# Mutating a helical minibinder against a Clp R domain

The target is a Clp R domain-containing protein from a Geodermatophilaceae bacterium: MPERFDRATSLAIKAALACARRQGADEVGGEHLLVGLIEVLSGPAQSGAVLGRSHVPGRSAAALVQLGIDAGRLEDAVARGAHDARLLAGLGIDLAAVRREVGDRFAVRWRTRRPRLRTDVKQALDGSRHEVRALGTRRIRGEHLLLGLLGSSVAARELLLALDIDPMAVRTTVLQVLADGG

The starting binder is a 92-residue miniprotein: SRRRARRRLRRLQRQLEEIDEEVHELMRFGRGIHELVEIFIIAEEIRFEVEERLERSDDGGDPDEAEAIIDALEREVERLRRRVEDLRRAAR

The two are predicted to dock like this:
């Protein structure tokens, strides 16, 4: 029986997409998934409409807050990084992308401009399977996806480090929550 | 015409919700997770477009352009439904 993803995964992807859209990103990357996961696990910041009014934070919420992890702080850090990259890229504007937008009909615009999944997000999904196998369980919770993300995404790790949060401390804390909740 | 367009948009809304629920169910079987996530992202983008058009109070747009856009959205949702059905069959 293959590993089963619970609803936290789809909600985190929705929140990650919303984050990427707010940042004007071309891809949904590990940094966006980290923001989305924290909103799912600890409570929404900017993605409340996406997560729904009845969304309840997970069992990791208090522990993540005690580590100083806050979705708003993370998203502000994502915004600072995206802003800096856009300033640097401004010297080499992609003219082909601009022409496609101006001259394209709606359907072509949809196919060429929607966000794509960066490899680190795909690897986080695969990594979450390895985490549950290593723990001897089969249900992939948001916590397992977070562990997979921290193992696979330089962008997610760097985002935490930018806030003076040690990714290894996050891993240790999440593993304790999983062991306690059973 | 405007009433018909809004009816079609609300039908798309329902179809997108069905796709979301089917994707959630299929994620529980663990097959095709990368494809399911791609479908989920596309569906969410379509949902943003549908909701934005339903919330517009302005009815001064070109009716032929509005119909072409709704036609395109319907085609994209049908493509997503087929991709989900393919994954459902593979999960059996």
């Amino acid at each position: 029986m293959p590993e089963r993803f619970d609803r936290a995964t789809s909600l985190a992807i929705k929140a990650a997409l919303a984050c990427a859209r707010r940042q004007g990103a071309d891809e949904v990357g590990g940094e966006h998934l980290l923001v989305g996961l924290i909103e799912v696990l600890s409570g929404p910041a900017q993605s409340g409409a996406v997560l729904g009014r009845s969304h309840v934070p997970g069992r990791s919420a208090a522990a993540l807050v005690q580590l100083g992890i806050d979705a708003g702080r993370l998203e502000d850090a994502v915004a600072r990084g995206a802003h800096d990259a856009r300033l640097l890229a401004g010297l080499g504007i992609d003219l082909a992308a601009v022409r496609r937008e101006v001259g394209d009909r709606f359907a072509v615009r949809w196919r060429t401009r929607r966000p794509r999944l960066r490899t680190d997000v795909k690897q986080a999904l695969d990594g979450s399977r390895h985490e549950v196998r290593a723990l001897g369980t089969r249900r992939i919770r948001g916590e397992h996806l977070l562990l997979g993300l921290l193992g696979s995404s330089v962008a997610a790790r760097e985002l935490l480090l930018a806030l003076d949060i040690d990714p290894m401390a996050v891993r240790t804390t999440v593993l304790q929550v999983l062991a306690d909740g059973g | 015409s405007r009433r018909r367009a809004r009816r079609r948009l609300r039908r798309l809304q329902r179809q997108l919700e069905e796709i979301d629920e089917e994707v959630h169910e299929l994620m529980r079987f663990g097959r095709g997770i990368h494809e399911l996530v791609e479908i989920f992202i596309i569906a969410e983008e379509i949902r943003f477009e549908v909701e934005e058009r339903l919330e517009r109070s302005d009815d001064g747009g070109d009716p032929d352009e509005a119909e072409a856009i709704i036609d395109a959205l319907e085609r994209e949702v049908e493509r997503l439904r087929r991709r989900v059905e393919d994954l459902r069959r593979a999960a059996r």

The site includes two helical stretches of the target, R7 to R21 and K122 to R129, along with loop residues such as F5, W110, R114, P115 and L117. Hydrophobic side chains lie among many basic ones. The binder lays its second helix across this surface, with its first and third helices alongside. All structures here are models, and every outcome is predicted from them rather than measured.

## Round 1: E45N

The predicted effect of E45N, in the binder's second helix, is positive. The glutamate forms a salt bridge with target R21 and touches W110 and P115. Asparagine hydrogen-bonds to R21 and lies against L17 and R114, while binder E38 gains contact with target L117. A shorter, neutral side chain may fit this partly hydrophobic spot better while still engaging the arginine. E45N joins the running best.

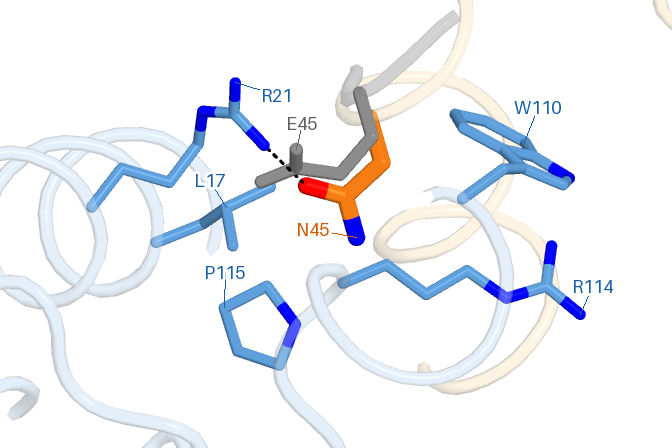
E45N, with the old side chain in gray, the new one in orange, and target L17, R21, W110, R114 and P115 in blue. Each close-up shows one of several predicted models, with close polar atoms joined by dashes; the discussion ignores those that don't recur across predictions.

## Round 2: I33N

I33N is expected to hurt badly. The isoleucine, early in helix 2, nestles against target F5 and L125; with asparagine, the binder can no longer be placed reliably. Those greasy neighbors offer an amide little to hydrogen-bond with, which probably explains the loss. I33 stays.

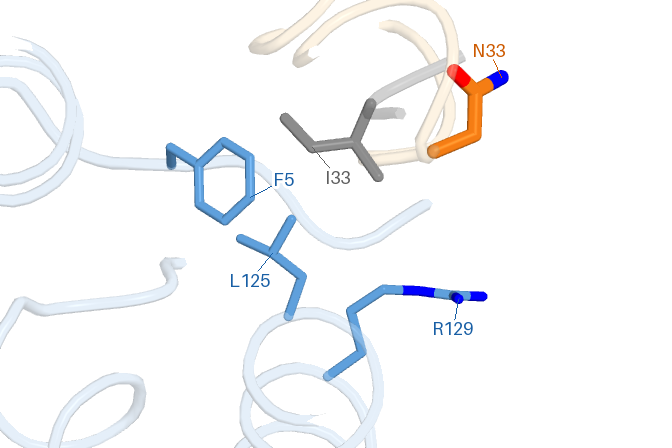
I33N with target F5, L125 and R129.

## Round 3: E52A

For E52A, the predicted effect is neutral. Neither side chain at this helix 2 position contacts the target consistently. Binder R47 ceases to sit near the like-charged target K14, without evident benefit, and the mutation is not kept.

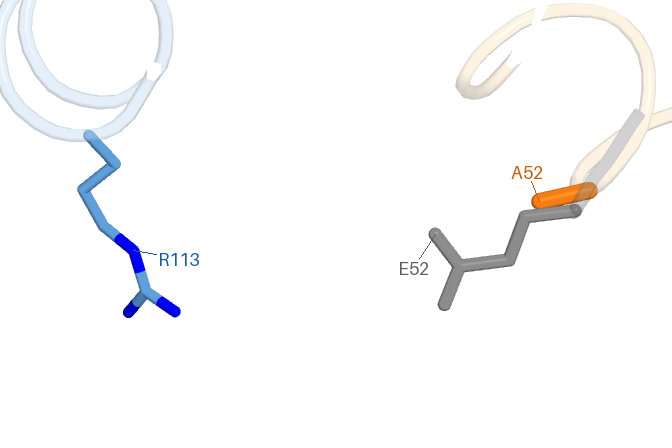
E52A with target R113.

## Round 4: V37R

V37R has a strongly negative predicted effect. Valine, one turn along from binder I33, fits against target I13 and L117. With arginine, the model settles on no dependable arrangement of the complex. A long, charged side chain presumably cannot be buried in that space, so valine remains.

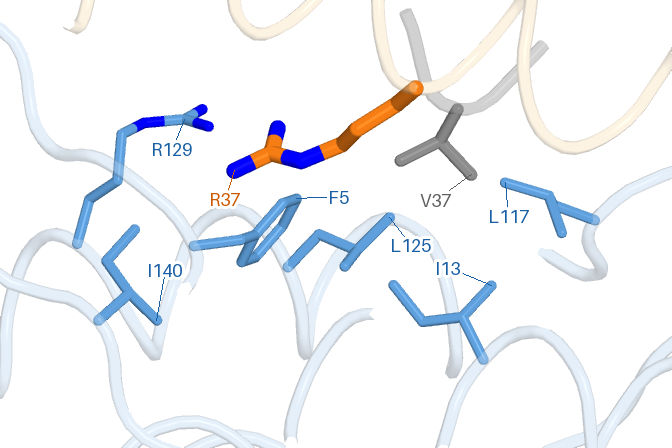
V37R among target F5, I13, L117, L125, R129 and I140.

## Round 5: I33E

I33E is expected to hurt severely. The isoleucine's contacts with target F5 and L125 again give way to an uncertain placement, even though target R129 is nearby as a possible partner for an acid. Both polar replacements suggest that this position needs hydrophobic surface, and I33 is retained.

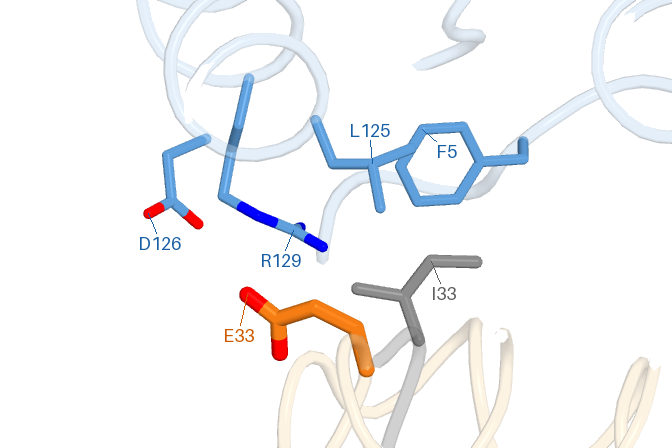
I33E with target F5, L125, D126 and R129.

## Round 6: F48S

With F48S, the predicted effect is negative. The helix 2 ring rests against target R21, which serine only grazes. Binder H24 also loses target R7, and binder M27 loses its backbone hydrogen bond to target F5, despite some new contacts elsewhere. The ring likely provides a broad surface for the arginine that serine cannot match. F48 stays.

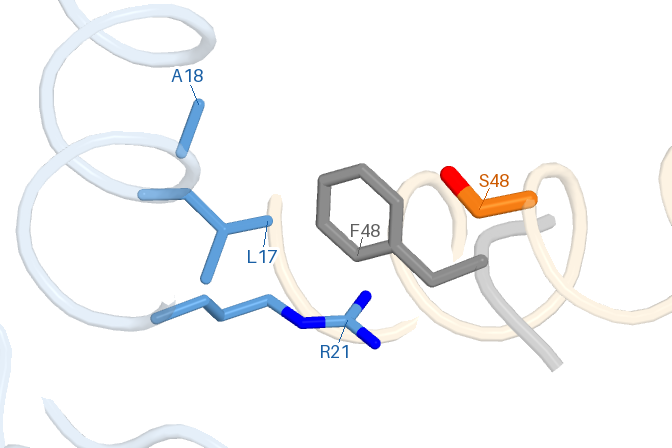
F48S beside target L17, A18 and R21.

## Round 7: H24F

H24F, in helix 1, is expected to hurt a great deal. Histidine both touches and hydrogen-bonds to target R7, whereas phenylalanine can only touch it. The salt bridge from binder E38 to target K122 also disappears, as do contacts from binder I41 to target I13 and binder N45 to target L17. The histidine's polar ring may help hold the whole binder in register, and it is retained.

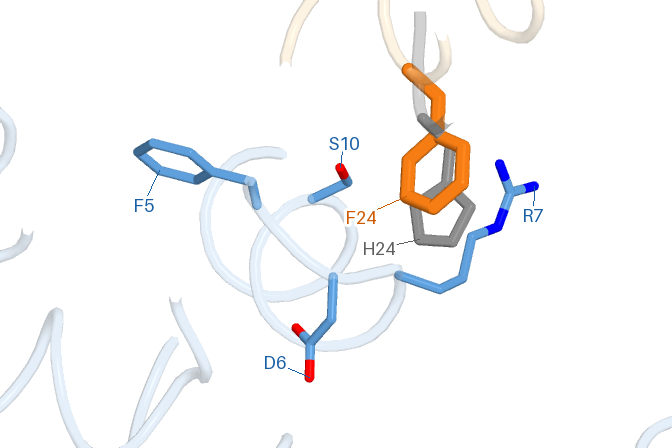
H24F near target F5, D6, R7 and S10.

## Round 8: L73T

L73T is expected to help. In helix 3, leucine only brushes target W110, while the smaller threonine sits against it. Binder E49 gains contact with W110 and a salt bridge to target R114, though binder I46 loses W110, I42 loses R114, and H24 loses its hydrogen bond to R7. Less bulk may let the target loop settle differently, but these mixed changes give no single explanation. L73T is carried forward with E45N.

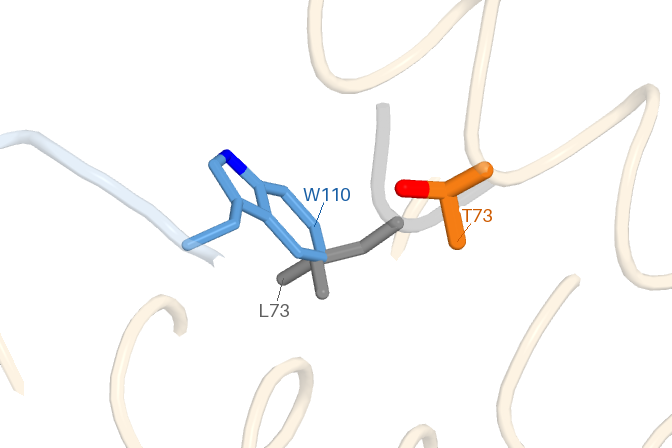
L73T next to target W110.

## Round 9: N45W

The predicted effect of N45W is negative. Tryptophan touches target L17, R21 and P115 but gives up the asparagine's hydrogen bond to R21. Salt bridges from binder E49 and E76 to target R114 and R111, respectively, also vanish. The large ring probably crowds the neighboring loop, and the running best keeps N45.

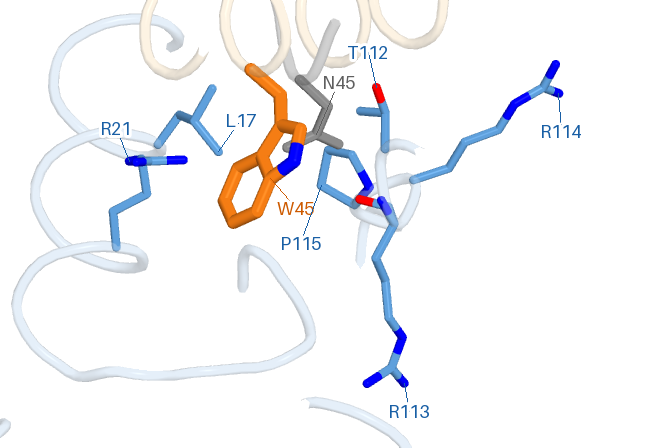
N45W with target L17, R21 and loop residues T112 to P115.

## Round 10: E44L

E44L is expected to hurt. Both side chains, midway along helix 2, lie against target K14 and L17, but the salt bridge from binder D20 to K14 is lost in the mutant. New contacts with target P115 and R21 evidently do not compensate. An acid may suit the lysine's surroundings better than leucine does, so E44 stays.

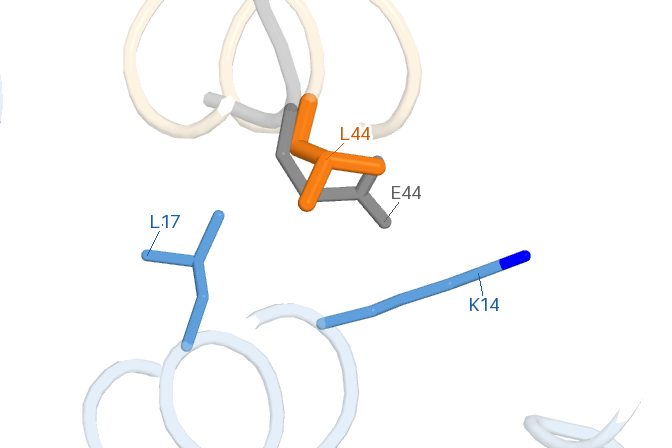
E44L against target K14 and L17.

## Round 11: G60E

G60E is expected to make little difference. Neither residue in this binder loop has a lasting contact with the target. Binder R53 and E76 lose their respective contacts with target W110 and R111, at no apparent cost. The running best is unchanged.

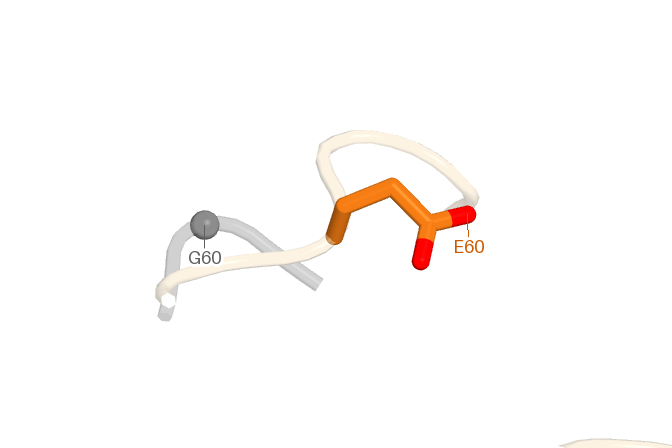
G60E, with no target residue close enough to draw.

## Round 12: F40L

For F40L, the predicted effect is positive. Leucine touches the same target residues as phenylalanine: S10, I13 and K14. Along helix 2, binder I41 and N45 gain target P115 and I42 regains R114, while E38 loses contact with L117 and K122, and N45 with L17. A smaller hydrophobic side chain may let the helix seat more comfortably. F40L joins E45N/L73T in the running best.

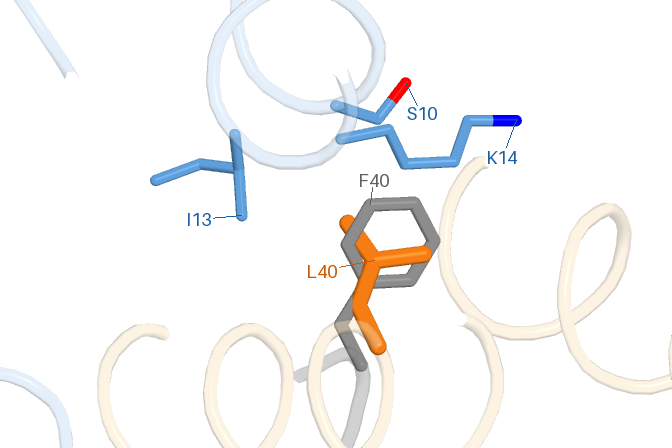
F40L against target S10, I13 and K14.

## Round 13: R83K

R83K leaves predicted binding essentially unchanged. The helix 3 arginine sits near target R114, whereas lysine has no regular partner. Relieving this pairing of like charges seems to matter little, and the mutation is dropped.

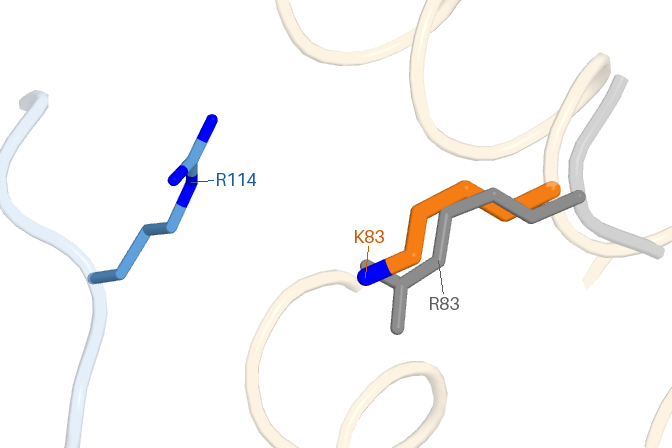
R83K with target R114.

## Round 14: A66I

A66I is expected neither to help nor to hurt. This helix 3 position makes no persistent target contact with either side chain. Binder I41 and N45 lose target P115, which suggests that those contacts can come and go cheaply. A66 remains.

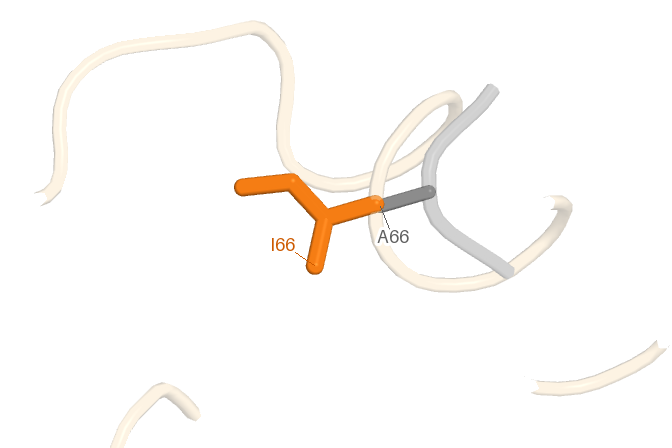
A66I, with no target residue within drawing range.

## Round 15: N45K

N45K has a negative predicted effect. Lysine still touches target P115 but hydrogen-bonds to the backbone of R113 instead of to R21. Binder E49 loses its salt bridge to R21, and binder M27 its contact with target T9. A long cation probably fits poorly among these arginines, so N45 stays.

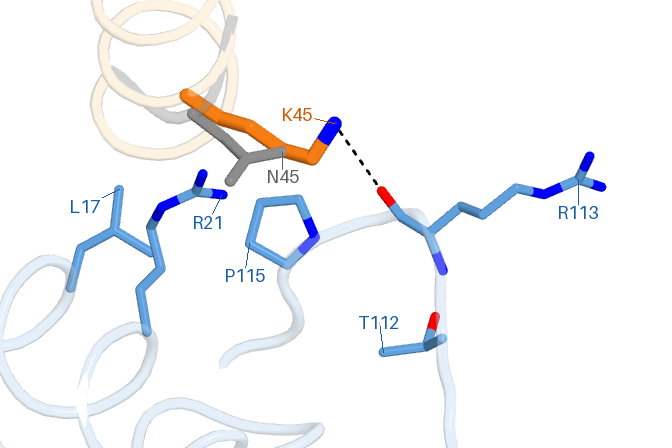
N45K with target L17, R21, T112, R113 and P115.

## The resulting design

The best design overall is F40L/E45N/L73T: SRRRARRRLRRLQRQLEEIDEEVHELMRFGRGIHELVEILIIAENIRFEVEERLERSDDGGDPDEAEAIIDATEREVERLRRRVEDLRRAAR

Its predicted binding is far better than that of the starting design, and its interface is modeled with confidence.

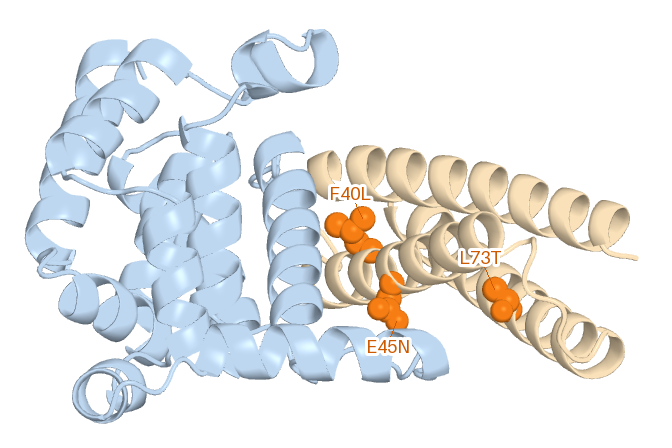
The final complex, with the target in pale blue, the binder in pale orange, and side chains that differ from the start as orange spheres.

## What this target wants

The predictions favor a hydrophobic stripe along binder helix 2. I33 and V37 cover target F5, I13, L117 and L125, and the polar or charged replacements tried there are very costly. Leucine is preferred to phenylalanine at binder position 40, while position 48 favors its ring over serine beside target R21.

Around that stripe, the models favor polar partners for the target's basic residues: binder H24 at R7, E44 by K14, and a compact, neutral N45 at R21, where glutamate, tryptophan and lysine all fare worse. In helix 3, threonine is preferred to leucine at position 73. Binder D20, E21, M27, H34 and I41 also contribute contacts, though none is tested directly.

The changes to avoid, by these predictions, are polarity in the hydrophobic core of the interface, bulk or positive charge at binder position 45, and greasy replacements for H24 or E44. The mutations tried at peripheral binder positions 52, 60, 66 and 83 offer no expected gain.